Biochemist: The target is a phage tail assembly chaperone from Pleionea sp. CnH1-48: MATNHKEVNIFKANEDNVRRFVRQVAKGELEFYHEDIDKEIPEDCTEITYQQWHDALHSGANCFDKDLQIFYIEDLRNSKERIADERAWRDSELQRTDKYMTLDYPLKDEQREALRAYRQALRDYPRHKPIDSWKRPKLQIPL

The starting minibinder is: SKEISEAYKEIEDIAEKKIKEAKEKGEDLDKVAAEILEELLNGDVFKRLQSLQKYRTGSNQDITYIQILLKILKK

Structural biologist: Every structure and binding effect here is computed by prediction, not measured.

Biochemist: What happens with E16W in the binder's first helix and Y65R in its fourth?

Structural biologist: That variant is predicted to bind far worse and has no reliable pose. E16 only grazes target I10, whereas Y65 lies against target F11, W53 and L57. A charged arginine probably suits that greasy patch poorly, though the swaps aren't separated.

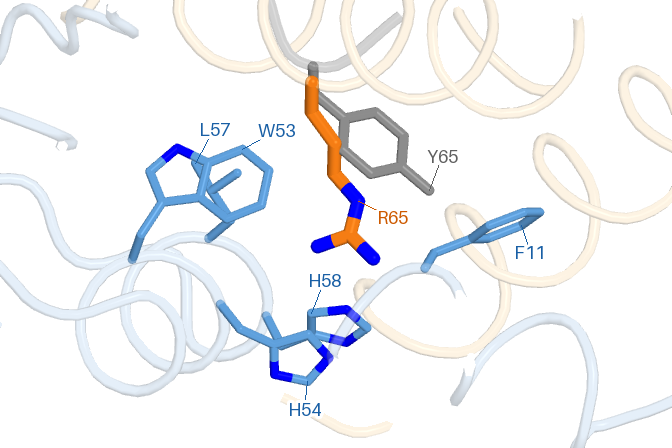
Y65R near target F11, W53 and L57, with the old side chain gray, the new one orange and target residues blue. Dashes in these pictures mark polar contacts in a single prediction; the text follows the consensus of the predictions, so the two can differ.

Biochemist: And Y8V in the first helix, with K54Y in a loop?

Structural biologist: I expect a weaker binder. Valine keeps Y8's contact with target H58 but no longer reaches L57. Y54 retains the backbone hydrogen bond to target R77 but loses lysine's packing there. Either loss could matter.

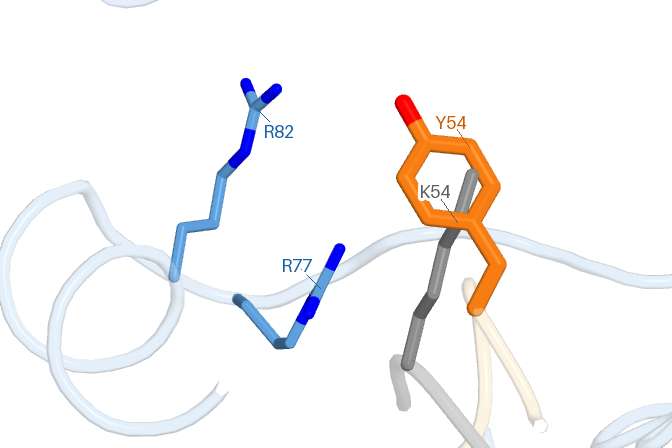
K54Y beside target R77 and R82.

Biochemist: What about Y55G in that loop, plus I72K in the fourth helix?

Structural biologist: Predicted binding stays about the same. Glycine gives up packing on target N62, I73, D75 and R77, and a hydrogen bond to D75. K72 leaves target I10 and F11 but forms a salt bridge with D16, so gains may offset losses.

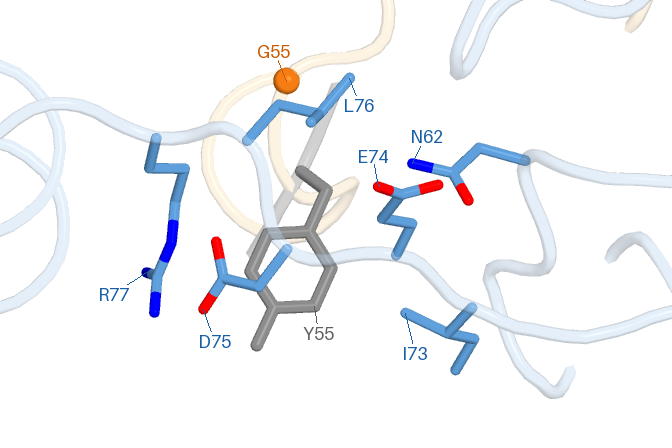
Y55G with target N62, I73, D75 and R77.

Biochemist: How do R48S in the third helix and S59N in the fourth fare?

Structural biologist: They make no real difference to predicted binding. Serine drops R48's salt bridge to target E93, but also removes a positive charge near target R96, which may compensate. Neither residue at binder position 59 makes a lasting contact.

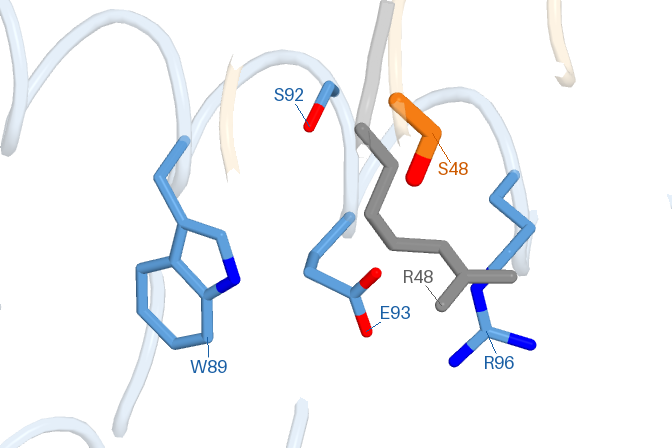
R48S near target W89, E93 and R96.

Biochemist: Suppose we take E12D in the first helix and Q61E in the fourth?

Structural biologist: This variant is predicted to bind better and becomes the template. E61 keeps glutamine's packing on target F32 and L57 and adds hydrogen bonds to H34 and W53, whose ring NH groups can donate to a carboxylate. The binder shifts: its Y65 gains a hydrogen bond to target H58, while Y65 and I68 leave target F11. D12 has no stable contact, so E61 is the likelier cause, though it isn't tested alone.

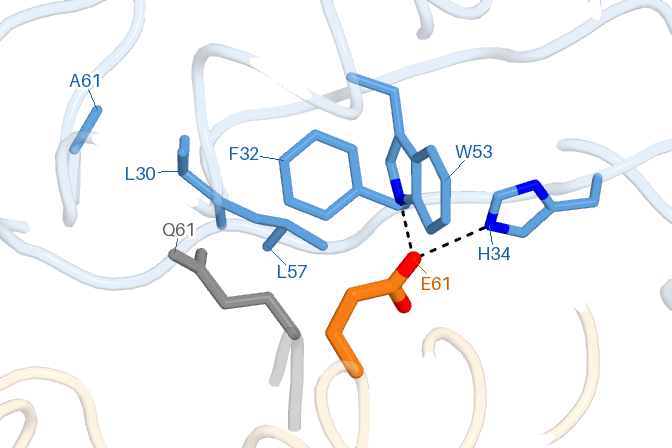
Q61E among target F32, H34, W53 and L57.

Biochemist: On that template, what do K54V and I68K do?

Structural biologist: Binding is predicted to be much worse, with no dependable pose. K54 now just brushes target D85, but I68 in the fourth helix nestles against target H34, I37 and W53. Putting a charge into that largely nonpolar spot is my main suspect.

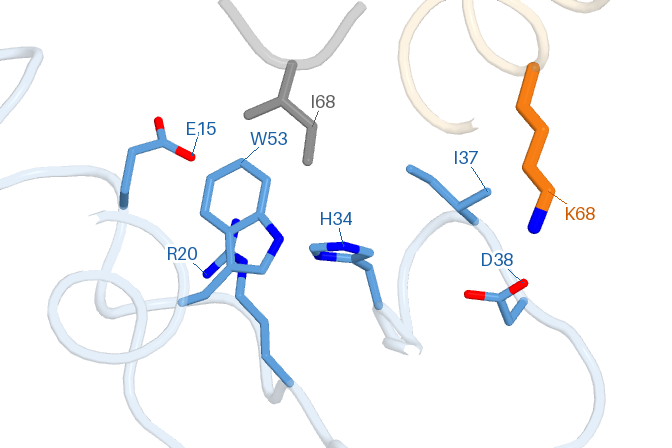
I68K, with the variant laid onto the earlier pose, near target H34, I37 and W53.

Biochemist: How about E61R and K71M, both in the fourth helix?

Structural biologist: The pair is expected to make a weaker binder. Arginine still lies on target F32 and L57, but trades the hydrogen bonds to H34 and W53 for one to the backbone of target A61. Methionine touches target D36 and I37 but cannot keep lysine's salt bridge to D36. The pose moves too, and binder Y65 loses its bond to target H58. The added packing apparently doesn't replace those polar links.

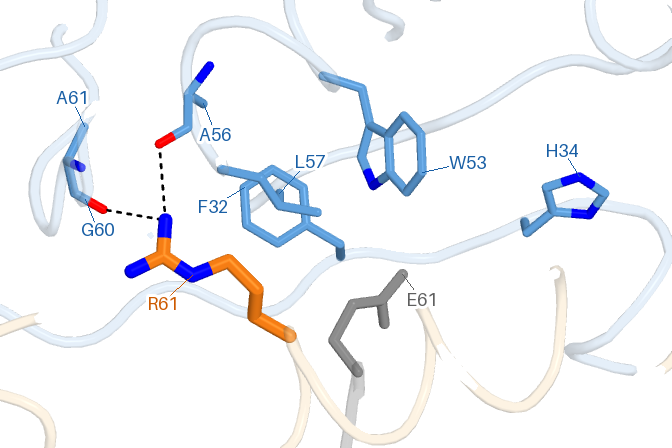
E61R with target F32, H34, W53, L57 and A61.

Biochemist: What comes of S1G at the binder's N-terminus, together with Y65S?

Structural biologist: A far weaker binder is expected, and no convincing pose emerges. S1 hardly contacts the target, while Y65 covers target W53 and L57 and hydrogen bonds to H58. Serine has a hydroxyl too, but presumably lacks the reach and surface to stand in for tyrosine.

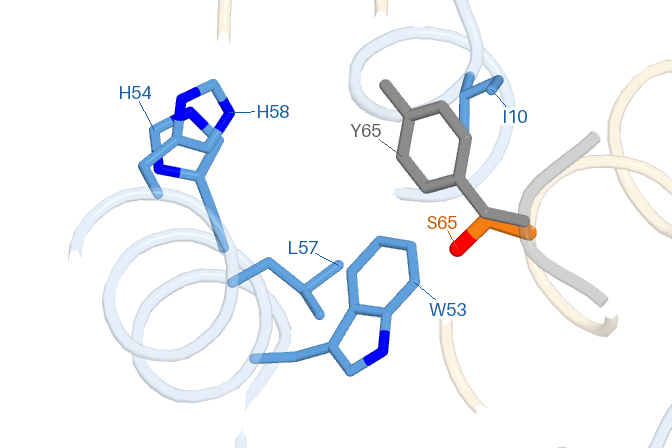
Y65S facing target W53, L57 and H58.

Biochemist: And R56K with T57Y, at the start of the fourth helix?

Structural biologist: That is predicted to bind about as well as the template. Lysine loses arginine's hydrogen bond to the backbone of target A61 and its packing on target N62. T57 only skims target E29, and tyrosine finds no regular partner. This edge seems tolerant.

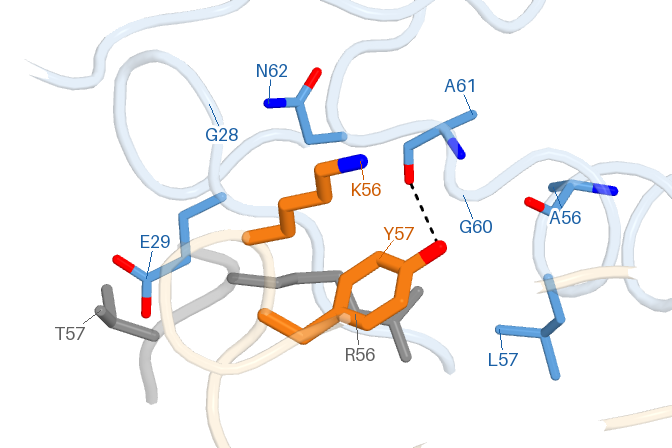
R56K and T57Y near target E29, A61 and N62.

Biochemist: Further along that helix, what about G58Y and T64H?

Structural biologist: The variant is predicted to bind worse. Where glycine had no lasting contact, Y58 packs against target L30, F32, L57 and A61 and hydrogen bonds to that alanine's backbone. Binder position 64 exchanges target H34 for I37. Leaving H34 may cost something, but the contacts don't readily explain the result.

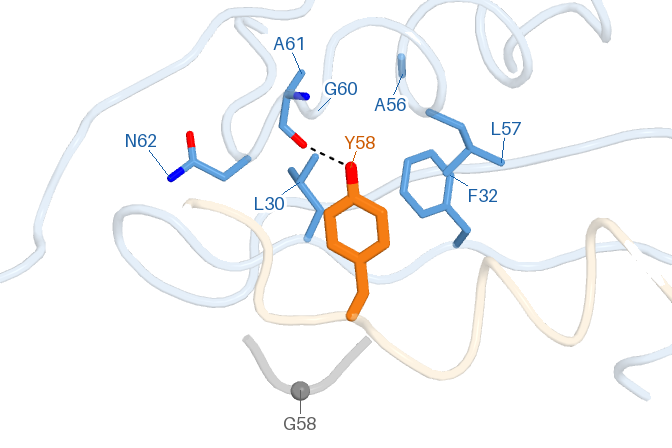
G58Y, with the old binder laid onto the new pose, among target L30, F32, L57 and A61.

Biochemist: What do S5T and Y8F do in the first helix?

Structural biologist: Together they are predicted to bind far worse. S5 holds target H58 through packing and hydrogen bonds, including one between backbones, whereas threonine scarcely reaches it. F8 still rests on target L57 and H58, but the binder shifts and its Y65 loses the bond to H58. Threonine's extra methyl may crowd a close fit, or tyrosine's hydroxyl may matter in a way the contacts don't show.

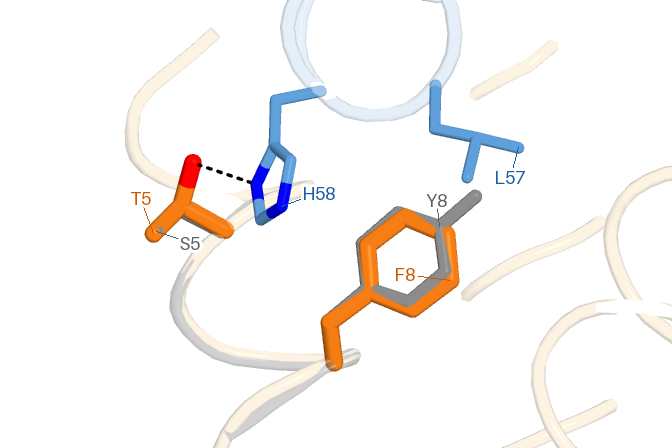
Y8F and S5T, with the old binder laid onto the new pose, beside target L57 and H58.

Biochemist: And S1L combined with E61T?

Structural biologist: Expect a much weaker binder. Leucine picks up a contact with target I73. Threonine preserves the packing on target F32 and L57 but loses both hydrogen bonds to H34 and W53, probably because it is too short. That suggests packing alone is insufficient here.

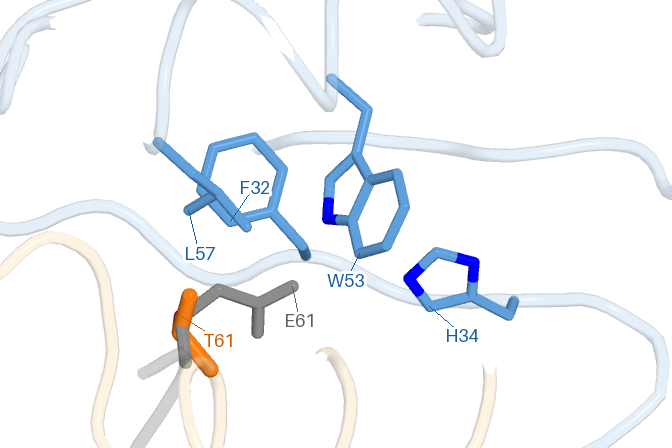
E61T with target F32, H34, W53 and L57.

Biochemist: How does E61W fare alongside Y65N?

Structural biologist: It is predicted to bind far worse, without a trustworthy pose. Tryptophan lacks the carboxylate that accepts bonds from target H34 and W53, and asparagine lacks the ring that covers W53 and L57. Either could be responsible.

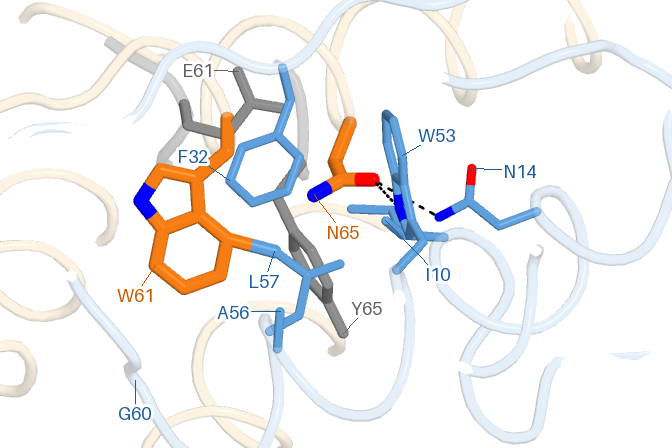
E61W and Y65N near target F32, W53 and L57.

Biochemist: What about D62A and I68V, also in the fourth helix?

Structural biologist: This one is expected to be a stronger binder, and both swaps carry forward into the template. Valine stays on target W53 while letting go of H34 and I37. Binder position 62 has no persistent contact before or after. The smaller valine may let the helix sit more comfortably, or alanine may stabilize it and remove a charge next to binder E61, but the contacts alone don't account for the gain.

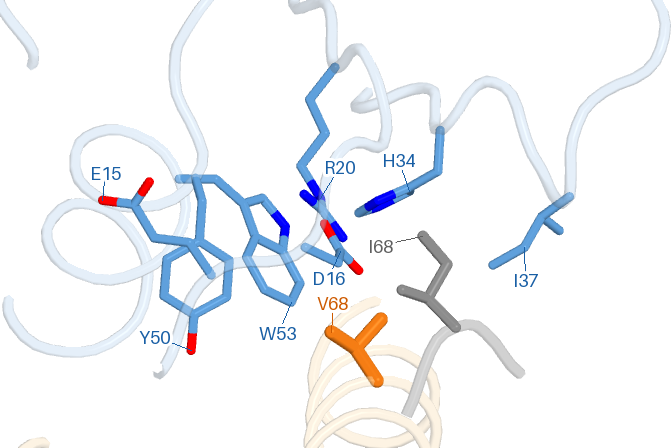
I68V near target H34, I37 and W53.

Biochemist: What follows from D44K in the third helix and K75H at the C-terminus?

Structural biologist: The prediction is much worse binding. Neither residue at binder position 44 keeps a target contact, and histidine loses only K75's glancing touch on target D16. The pose shifts, bringing binder I72 onto target I10. Altered charge might contribute, but the local contacts offer no clear reason.

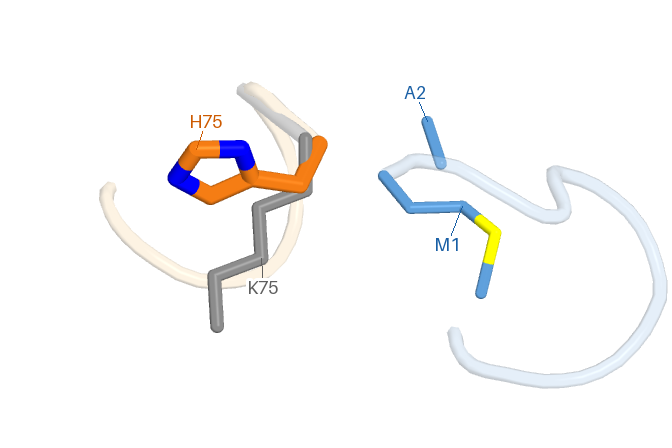
K75H, with the old binder laid onto the new pose, near target M1 and A2.

Biochemist: And R48K paired with K71W?

Structural biologist: That should be a weaker binder, according to the prediction. Binder position 48 stays clear of the target, while tryptophan gives up K71's salt bridge to target D36 and finds nothing in return. The binder also moves, and its S5 loses packing and a hydrogen bond to target H58. As with methionine, the missing positive charge is a plausible cause.

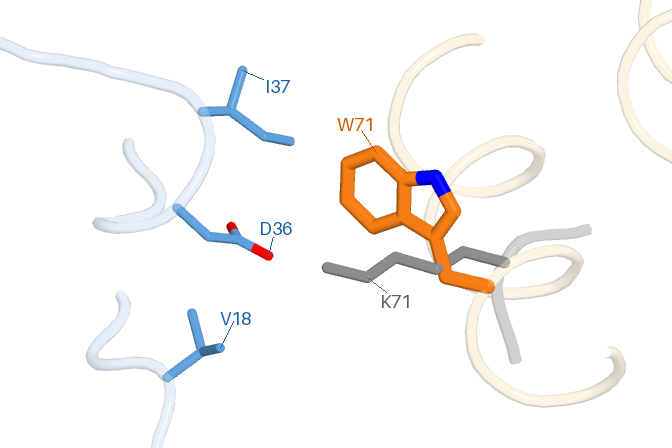
K71W beside target V18, D36 and I37.

Biochemist: What happens when Y8F is combined with I72K?

Structural biologist: The variant is predicted to bind far worse, and its placement is uncertain. In the template, Y8 lies on target L57 and H58, and I72 on target E15 and Y50. I72K was tolerated earlier, but in a different pose and with a different partner swap. Both Y8F variants do badly, which casts suspicion on losing the hydroxyl without isolating it.

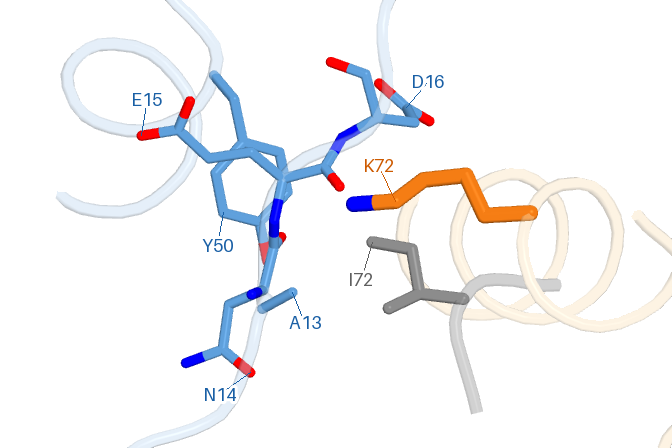
I72K, with the variant laid onto the earlier pose, near target E15, D16 and Y50.

Biochemist: Which design is best overall?

Structural biologist: The one carrying E12D, Q61E, D62A and I68V. It has a confidently modelled interface and is predicted to bind far better than the start. Its sequence is: SKEISEAYKEIDDIAEKKIKEAKEKGEDLDKVAAEILEELLNGDVFKRLQSLQKYRTGSNEAITYIQVLLKILKK

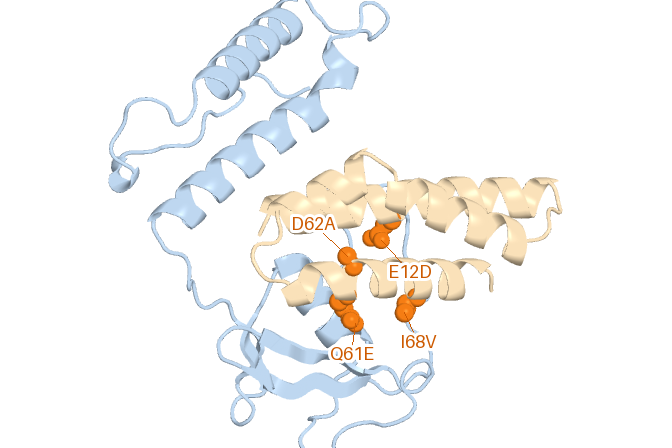
The final complex, with the target pale blue, the binder pale orange and side chains that differ from the start as orange spheres.

Biochemist: So what does this target want from a binder?

Structural biologist: The predictions favor a fourth helix that covers the target's aromatic and hydrophobic patch around F32, W53 and L57, with well-placed polar links. Binder position 61 does best as glutamate, hydrogen bonding to target H34 and W53. Position 65 calls for tyrosine, which packs along target W53, H54, L57 and H58 and hydrogen bonds to H58. A compact nonpolar side chain such as valine suits position 68, against target W53. Beyond it, lysine at 71 pairs with target D36, and isoleucine at 72 rests on target E15 and Y50. From the first helix, binder I4, S5 and Y8 close around target H58, and the predictions favor keeping the small serine and the tyrosine with its hydroxyl.

They argue against replacing binder Y65 with a charged or small polar residue, putting lysine at 68, or giving up the charges at 61 and 71. Binder positions 48, 55 to 57 and 59 look more forgiving, though every swap comes paired, so these assignments are inferences. Extra bulk is no guarantee either: the Y58 variant adds contacts and is predicted to bind worse, while the V68 variant sheds some and is predicted to bind better.